Antibody Fv variants against the RNA polymerase subunit Rpo11

The site on DNA-directed RNA polymerase subunit Rpo11 posed a problem of mixed chemistry. Its strands presented aromatic and aliphatic side chains, while the neighboring loops and helix were rich in lysine, arginine and acidic residues. A binder covering such a surface had to exclude water from the nonpolar parts while compensating the charged groups that it buried along with them.

The target sequence was: MEMDILKDSKEEIEVEMESLTLVEILRVYLNKDSAVTFAAWKREHPTKKPILAVKTKGKSAKKALSDAVDAITKDLNKIEDDFKKLK

The starting antibody Fv was: VH: EVQLVQSGAEVKKPGESLKISCKGSGYISPNDFDAWVRQMPGKGLEWMGMINIVNSDTRYSPSFQGQVTISADKSITTAYLQWSSLKASDTAMYYCARWQHDGYTLSIYWGQGTLVTVSS VL: DIVMTQTPLSSPVTLGQPASISCRSSQSDAEWYYDAIVSWLQQRPGQPPRLLIYKTSNRFSGVPDRFSGSGAGTDFTLKISRVEAEDVGVYYCMQIQPDSDTFGGGTKVEIK

The predicted pose of the binder on its target:
Amino acid sequence: MEMDILKDSKEEIEVEMESLTLVEILRVYLNKDSAVTFAAWKREHPTKKPILAVKTKGKSAKKALSDAVDAITKDLNKIEDDFKKLK
Amino acid sequence: EVQLVQSGAEVKKPGESLKISCKGSGYISPNDFDAWVRQMPGKGLEWMGMINIVNSDTRYSPSFQGQVTISADKSITTAYLQWSSLKASDTAMYYCARWQHDGYTLSIYWGQGTLVTVSS
Amino acid sequence: DIVMTQTPLSSPVTLGQPASISCRSSQSDAEWYYDAIVSWLQQRPGQPPRLLIYKTSNRFSGVPDRFSGSGAGTDFTLKISRVEAEDVGVYYCMQIQPDSDTFGGGTKVEIK
Repeated sequence: MEMDILKDSKEEIEVEMESLTLVEILRVYLNKDSAVTFAAWKREHPTKKPILAVKTKGKSAKKALSDAVDAITKDLNKIEDDFKKLK
Repeated sequence: EVQLVQSGAEVKKPGESLKISCKGSGYISPNDFDAWVRQMPGKGLEWMGMINIVNSDTRYSPSFQGQVTISADKSITTAYLQWSSLKASDTAMYYCARWQHDGYTLSIYWGQGTLVTVSS
Repeated sequence: DIVMTQTPLSSPVTLGQPASISCRSSQSDAEWYYDAIVSWLQQRPGQPPRLLIYKTSNRFSGVPDRFSGSGAGTDFTLKISRVEAEDVGVYYCMQIQPDSDTFGGGTKVEIK
């Protein structure tokens, strides 16, 4: 998976990513974070890669992205554990 | 726990200047913001603007840009709302509020309000 | 300029019955796909406002579970499952944005 960082400042990140599915999951989790003031994506054309935008106040945008990834990973681990209990 | 204590009620005449204060107790995070909110008599809440007391990052509602000045003194953990020339239409209750972020949790702490009355 | 439209303006409710308050954001952006970020506040008579719900559906600490929030896009709802006497007051939605926040016009909840 490849990312292309288009903006990178303390309270704003824009990143171009390969997967619209991953971008949408990130957007959903970012919107749960109280410090996130804008979490969105755009795609100028169906053949173009999506762009994820994150703006924050009260933590850095990089930290907000990291926290979203951690939350996704935690939920996936919980799902995996629940599957192990299917007998 | 954060406590916000606002300056006392004010009775003013049109054309006078005024500066009201909101002093926070306890630790100020460099990532917290203090907001000012107006409530005219019998009316709803209006967001006026906010300031980060630590770095002075200040933002205004378009409706209040140029109408008031928001400032801070971080050495005493205090935010200010200021008018250079009051109008009768500035008669309202003014609240300060601190937005505090902790992971996914938002906390908002409110001052008690400062009643400003502007009348001839 | 964002306008947050609340309905109803007044909600007289029989004690123990549900109440439902709606909020709609005028926000529109053809370029970006996103949801409005909405919180709910309560203002009891003669008191400062207090936070009930943040980020659409998260109850703030100490808020009773009879309060719930929901919504997506530009349409949001606060529900009180069984109204109690202490729930009398004015309820505001608030949209959070990077540079400015905006309150709705308020909904008065009262016991009839």

All structures and outcomes here came from building and scoring computer models of the interface, and none was measured. Binder residues carry H: for the heavy chain or L: for the light chain, and Rpo11 residues have no prefix. Numbering is sequential along each chain rather than by an antibody scheme. Each trial was made on, and compared with, the template, meaning the best design up to that point.

Trial 1 made the substitution L:W32F in CDR-L1. The tryptophan lay across the target's strands, touching F38, A40, W41, K42, I51 and A53. The variant scored far below the template and was set aside. Its complex could not be modelled with confidence, so no new contacts could be assigned. Phenylalanine kept the aromatic character, but its single ring was probably too small for the patch that the indole covered.

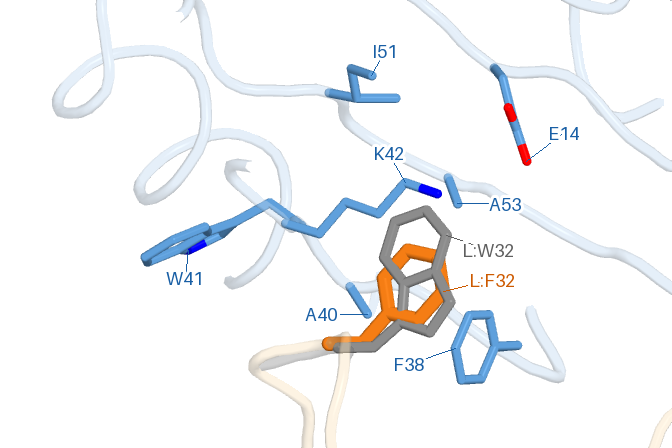
L:W32F is shown with the old side chain in gray, the new one in orange, and target residues including F38, A40, W41 and I51 in blue. Dashes in these pictures mark polar contacts in a single prediction; the text goes by what most predictions agree on, which may be fewer bonds.

Trial 2 introduced L:P98K in CDR-L3, where the proline rested against T37 and K55. This variant was predicted to bind more tightly and became the template. The lysine lay against E11, the backbone of L:Q97 gained a hydrogen bond to K57, and L:K55 lost its packing with N31. A positive side chain plausibly suited the acidic E11, although no salt bridge appeared. Removing the proline may also have let the loop backbone turn toward K57.

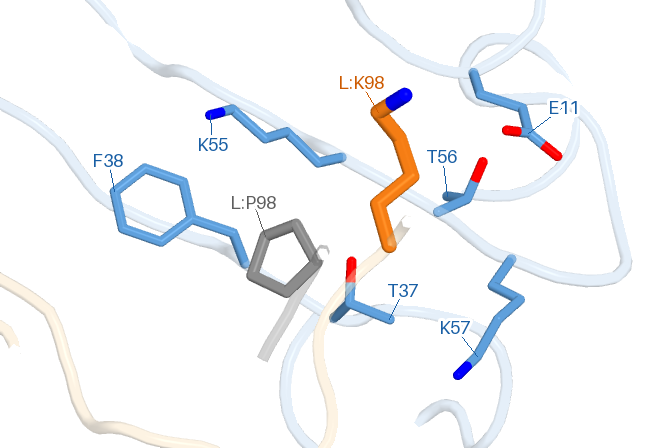
L:P98K is shown with target residues E11, T37, K55 and K57.

Trial 3 tested L:Q97H, at the glutamine whose backbone bonded to K57. It underperformed the template in silico by a wide margin, and the glutamine stayed. Histidine made the same backbone hydrogen bond, so the contacts did not explain the loss. The side chain may have mattered for the shape of CDR-L3 itself.

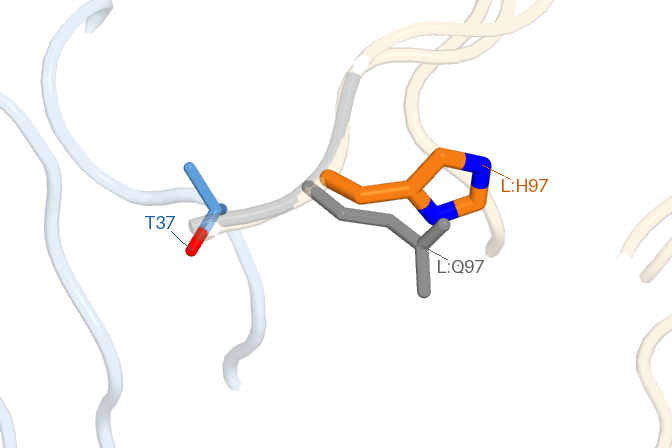
L:Q97H is shown beside target residue T37.

Trial 4 combined H:R59K + L:W32A. The arginine in CDR-H2 formed a salt bridge with E11, and the tryptophan covered the strand patch, which in this template also included E14. The pair was far inferior by the score and was dropped. No reliable binding arrangement emerged. Since even phenylalanine had been a poor replacement for L:W32, cutting the side chain to a methyl group was a likely cause, but the effect of H:R59K could not be separated.

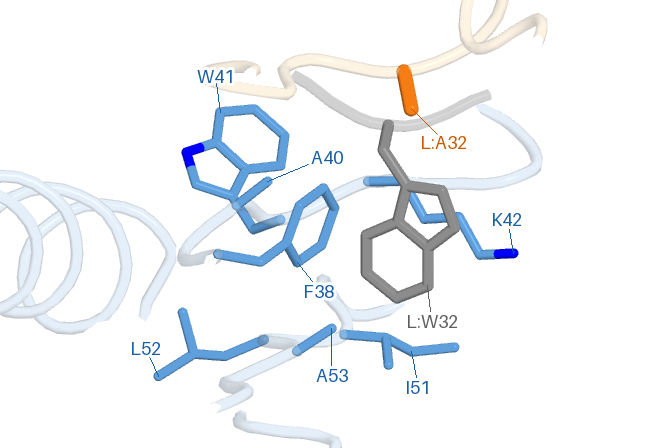
L:W32A is shown among target residues F38, A40, W41, K42, I51 and A53.

In trial 5 the substitutions were L:Y33M + L:K98E. The tyrosine packed against R27 and W41 and shared a backbone-to-backbone hydrogen bond with W41, while the lysine touched E11. Predicted binding was far weaker, so the template stood. The placement of the Fv was too uncertain to read contacts from. Methionine removed a flat ring suited to lying against arginine and tryptophan, and glutamate would have brought a negative charge near E11. Either change, or both, could have been responsible.

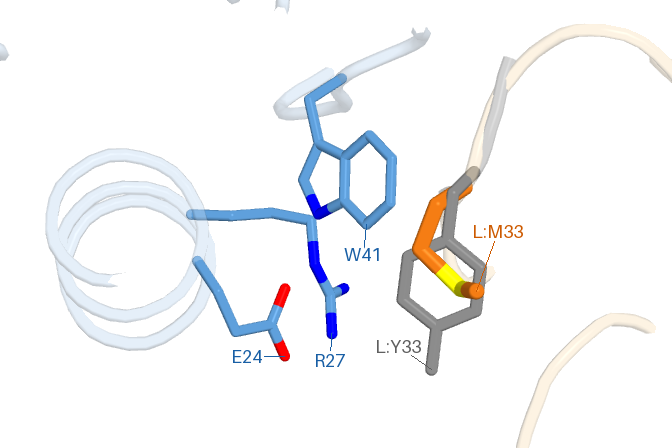
L:Y33M is shown with target residues E24, R27 and W41.

Trial 6 made L:D35Y, replacing a CDR-L1 aspartate that formed a salt bridge with R27 on the target helix. The result scored far below the template and was not kept. The model settled on no trustworthy complex. Tyrosine could not supply the negative charge that paired with R27, and its bulk may also have crowded a loop already full of aromatic rings.

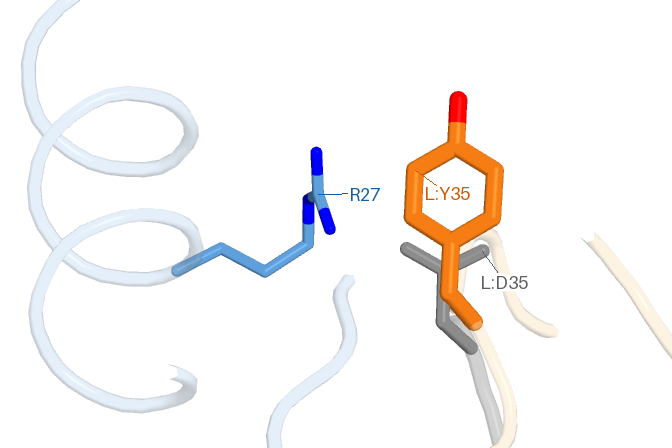
L:D35Y is shown next to target residue R27.

Trial 7 placed H:F33D in CDR-H1, where the phenylalanine leaned on K57. The variant was predicted to bind far more weakly and was discarded, with no dependable model of its interface. An aspartate near a lysine might have seemed attractive, but lysine also has a long hydrocarbon stem. The ring probably offered that stem a nonpolar surface, which a short carboxylate side chain could not replace.

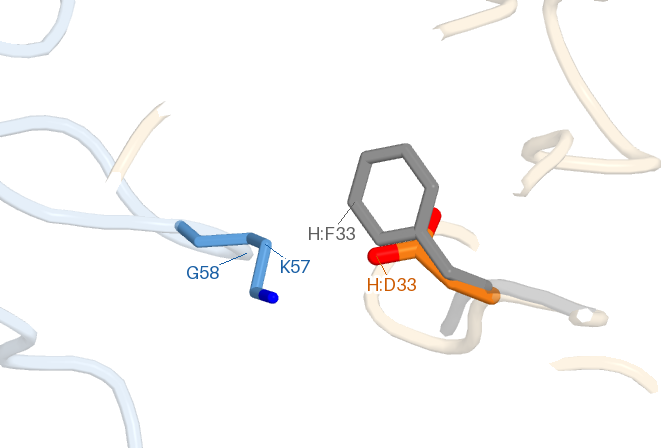
H:F33D is shown laid onto the template's pose, with target residues K57 and G58.

Trial 8 tested L:Y34M, at a CDR-L1 tyrosine that contacted F38 and A40. It underperformed heavily in silico, leaving the template unchanged. Its bound position could not be established. Methionine was hydrophobic but flexible, and the result suggested that this part of the strand surface was better matched by a rigid, flat ring.

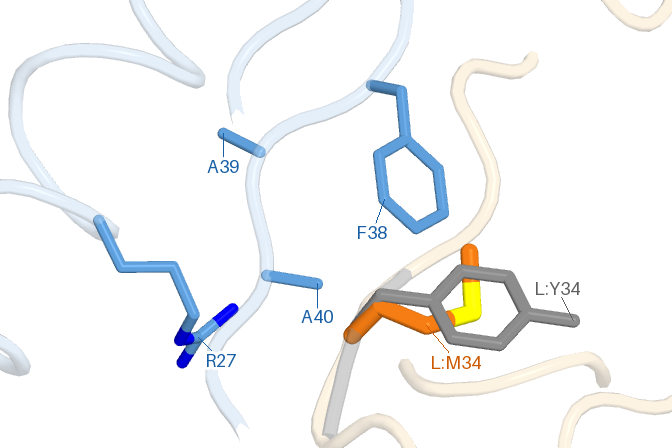
L:Y34M is shown with target residues R27, F38, A39 and A40.

Trial 9 introduced H:G103L in CDR-H3. The glycine used its backbone to hydrogen-bond with S34, including a bond to the serine's own backbone. By the score the variant was far inferior, and the glycine was retained. Leucine preserved those bonds, so the contacts gave no explanation. Glycine can adopt backbone angles that are costly for other residues, and strain or crowding in the loop was one possibility.

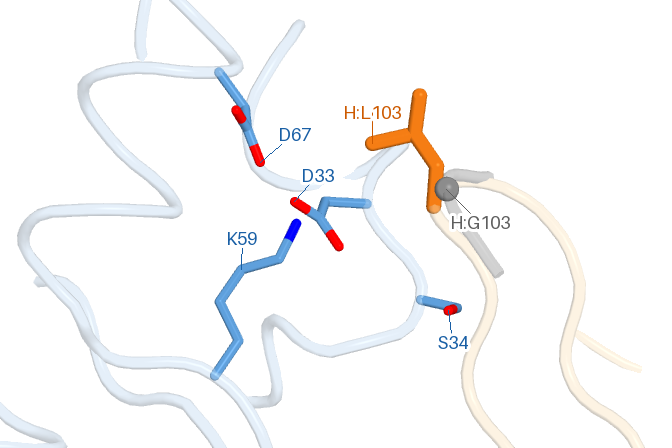
H:G103L is shown with target residues D33, S34, K59 and D67.

Trial 10 made L:D29Y, at a CDR-L1 aspartate that only grazed F38. The variant scored below the template and was not carried forward. The tyrosine did pack against F38, and H:D57 was no longer close to the like charge of E11. However, a hydrogen bond from H:H101 to S34 disappeared, as did the contact between L:W32 and E14. The added ring may have shifted the wider interface at a cost greater than its local gain.

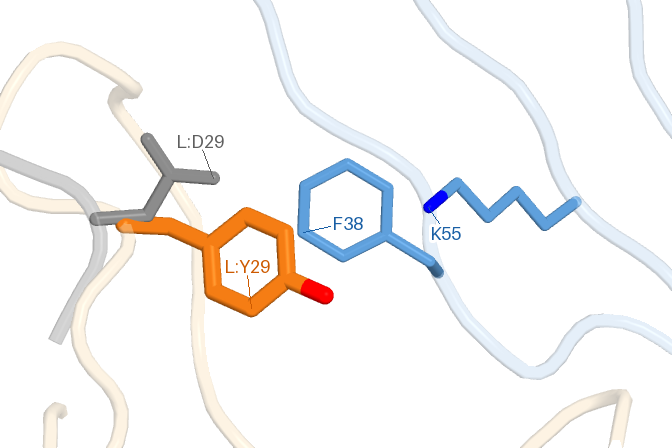
L:D29Y is shown beside target residues F38 and K55.

Trial 11 paired H:W99E + L:Y34F. The tryptophan in CDR-H3 had no consistent contact with the target, and the tyrosine lay on F38 and A40. Together the substitutions outperformed the template in silico, and both were carried forward. H:E99 formed a salt bridge with K57, which was already paired with L:D101, while L:F34 kept the packing on F38 and A40. The backbone of H:D102 gained a hydrogen bond to S34 as H:H101 lost one. The new charge pair was a plausible source of the gain, although neither substitution was tested alone. Set beside L:Y34M, the result suggested that the ring at that position mattered and its hydroxyl was dispensable.

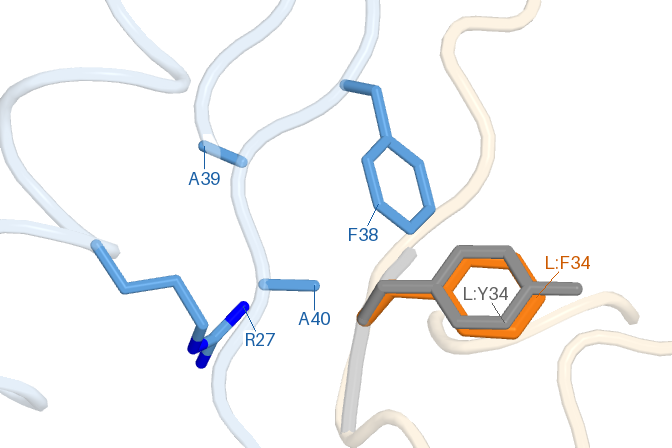
L:Y34F is shown near target residues R27, F38, A39 and A40.

Trial 12 combined H:F33K + H:G103Q, changing the ring that touched K57 and the glycine that bonded to S34. This design was predicted to bind far more weakly and was dropped. It yielded no credible docked structure. Lysine would have set a positive charge beside K57, and glutamine added a side chain where leucine had already fared poorly. Both explanations agreed with the earlier single substitutions, but their shares were unknown.

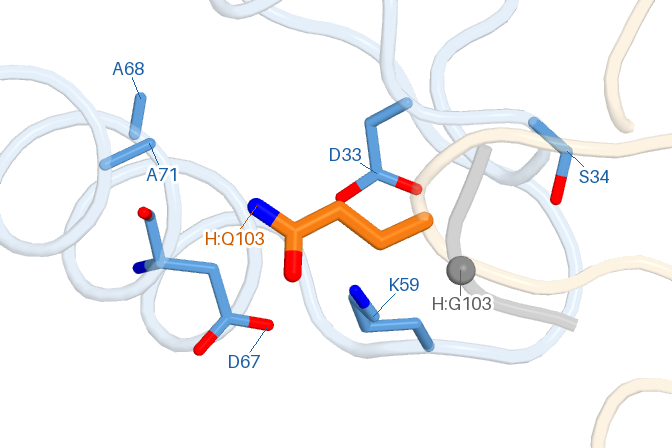
H:G103Q is shown laid onto the template's pose, with target residues including D33, S34, K59 and D67.

Trial 13 tested L:Y33W, at the tyrosine lying against R27 and W41. The variant was inferior by the score, so the tyrosine remained. Tryptophan kept that packing and the backbone hydrogen bond with W41, but the adjacent L:W32 lost touch with E14. The larger ring may have nudged its neighbor without gaining a new partner of its own.

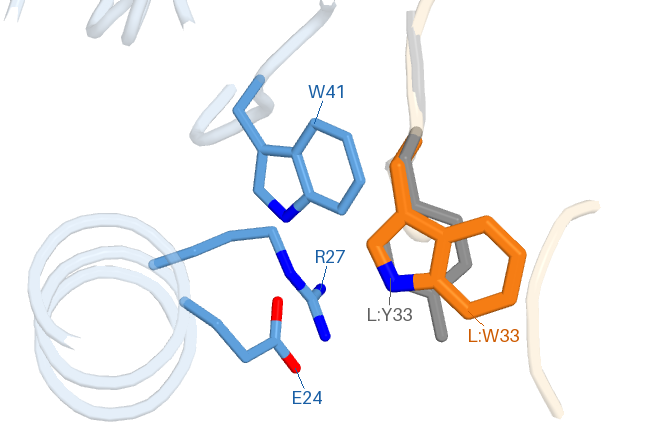
L:Y33W is shown near target residues E24, R27 and W41.

Trial 14 made L:A36I, at a CDR-L1 alanine with no persistent target contact. It scored above the template and replaced it. The isoleucine made no lasting contact with Rpo11 either, but other residues changed partners. L:I37 moved from T37 to N31, L:I96 came against K57, and the backbone of L:Q97 lost its hydrogen bond to K57. The benefit was presumably indirect, perhaps from a larger hydrophobic side chain bracing the light-chain loops.

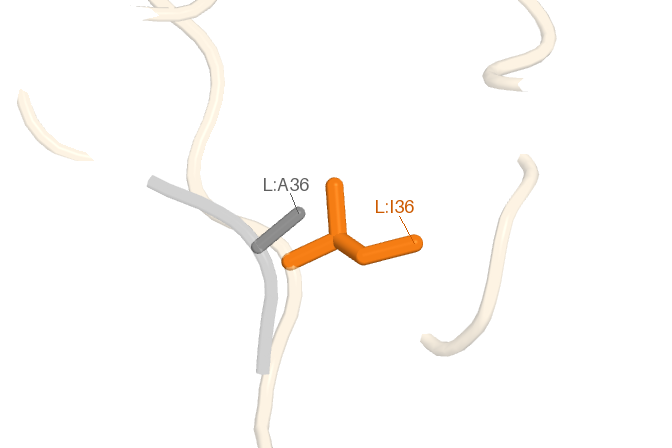
L:A36I is shown with no target residue close enough to be drawn.

Trial 15 introduced L:D35N, at the aspartate paired with R27. Binding was predicted to be far weaker, and the template was kept. Asparagine still reached R27, but through a hydrogen bond in place of the salt bridge. Because the two side chains were nearly the same size, this pointed to the negative charge as the important feature, consistent with the result for L:D35Y.

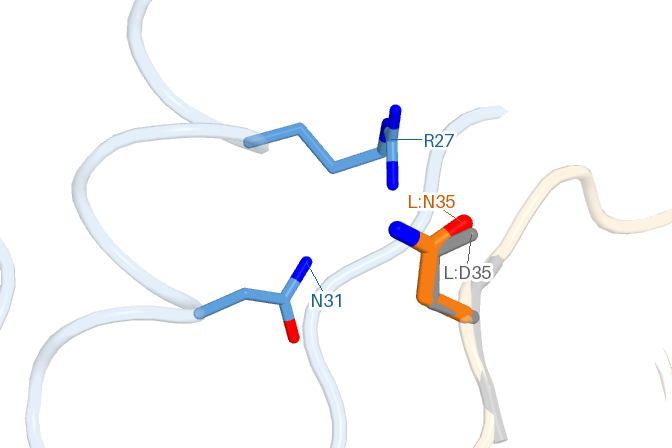
L:D35N is shown with target residues R27 and N31.

The best design overall was that of trial 14, which carried H:W99E + L:Y34F + L:A36I + L:P98K. It scored far above the starting Fv, and its interface was modelled with confidence.

Its sequence was: VH: EVQLVQSGAEVKKPGESLKISCKGSGYISPNDFDAWVRQMPGKGLEWMGMINIVNSDTRYSPSFQGQVTISADKSITTAYLQWSSLKASDTAMYYCAREQHDGYTLSIYWGQGTLVTVSS VL: DIVMTQTPLSSPVTLGQPASISCRSSQSDAEWYFDIIVSWLQQRPGQPPRLLIYKTSNRFSGVPDRFSGSGAGTDFTLKISRVEAEDVGVYYCMQIQKDSDTFGGGTKVEIK

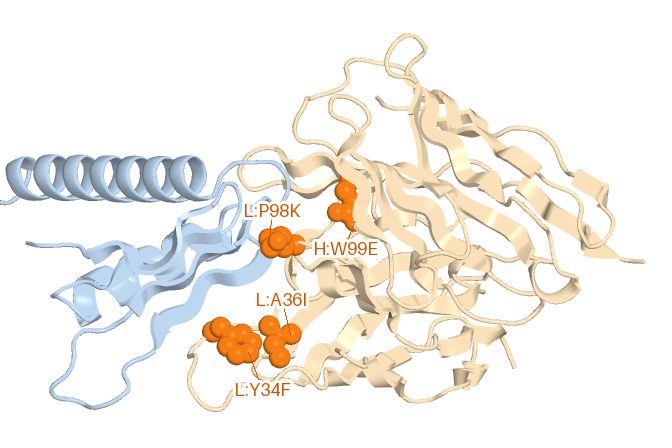
The whole final complex is shown with Rpo11 in pale blue, the Fv in pale orange, and the side chains that differ from the start as orange spheres.

Taken together, the predictions favored an aromatic CDR-L1 over the target's strands, with each ring sized to its place. That meant tryptophan at L:32 across the patch around F38, W41 and I51, tyrosine at L:33 against R27 and W41, and phenylalanine or tyrosine at L:34 on F38 and A40. Around this core they favored complementary charges, with aspartate at L:35 for R27 and lysine at L:98 near E11, which also paired with H:R59. In the best design K57 was held by the ring of H:F33 and the acidic H:E99 and L:D101. Glycine was preferred at H:103, where the CDR-H3 backbone bonded to S34, and glutamine at L:97 and isoleucine at L:36 appeared to help indirectly.

The predictions disfavored shrinking L:W32, replacing interface rings with flexible or charged side chains, neutralizing L:D35, and adding bulk at L:29, L:33 or H:103. Keeping a residue's contacts was not enough to make a substitution safe, since several variants did so and still scored below their templates.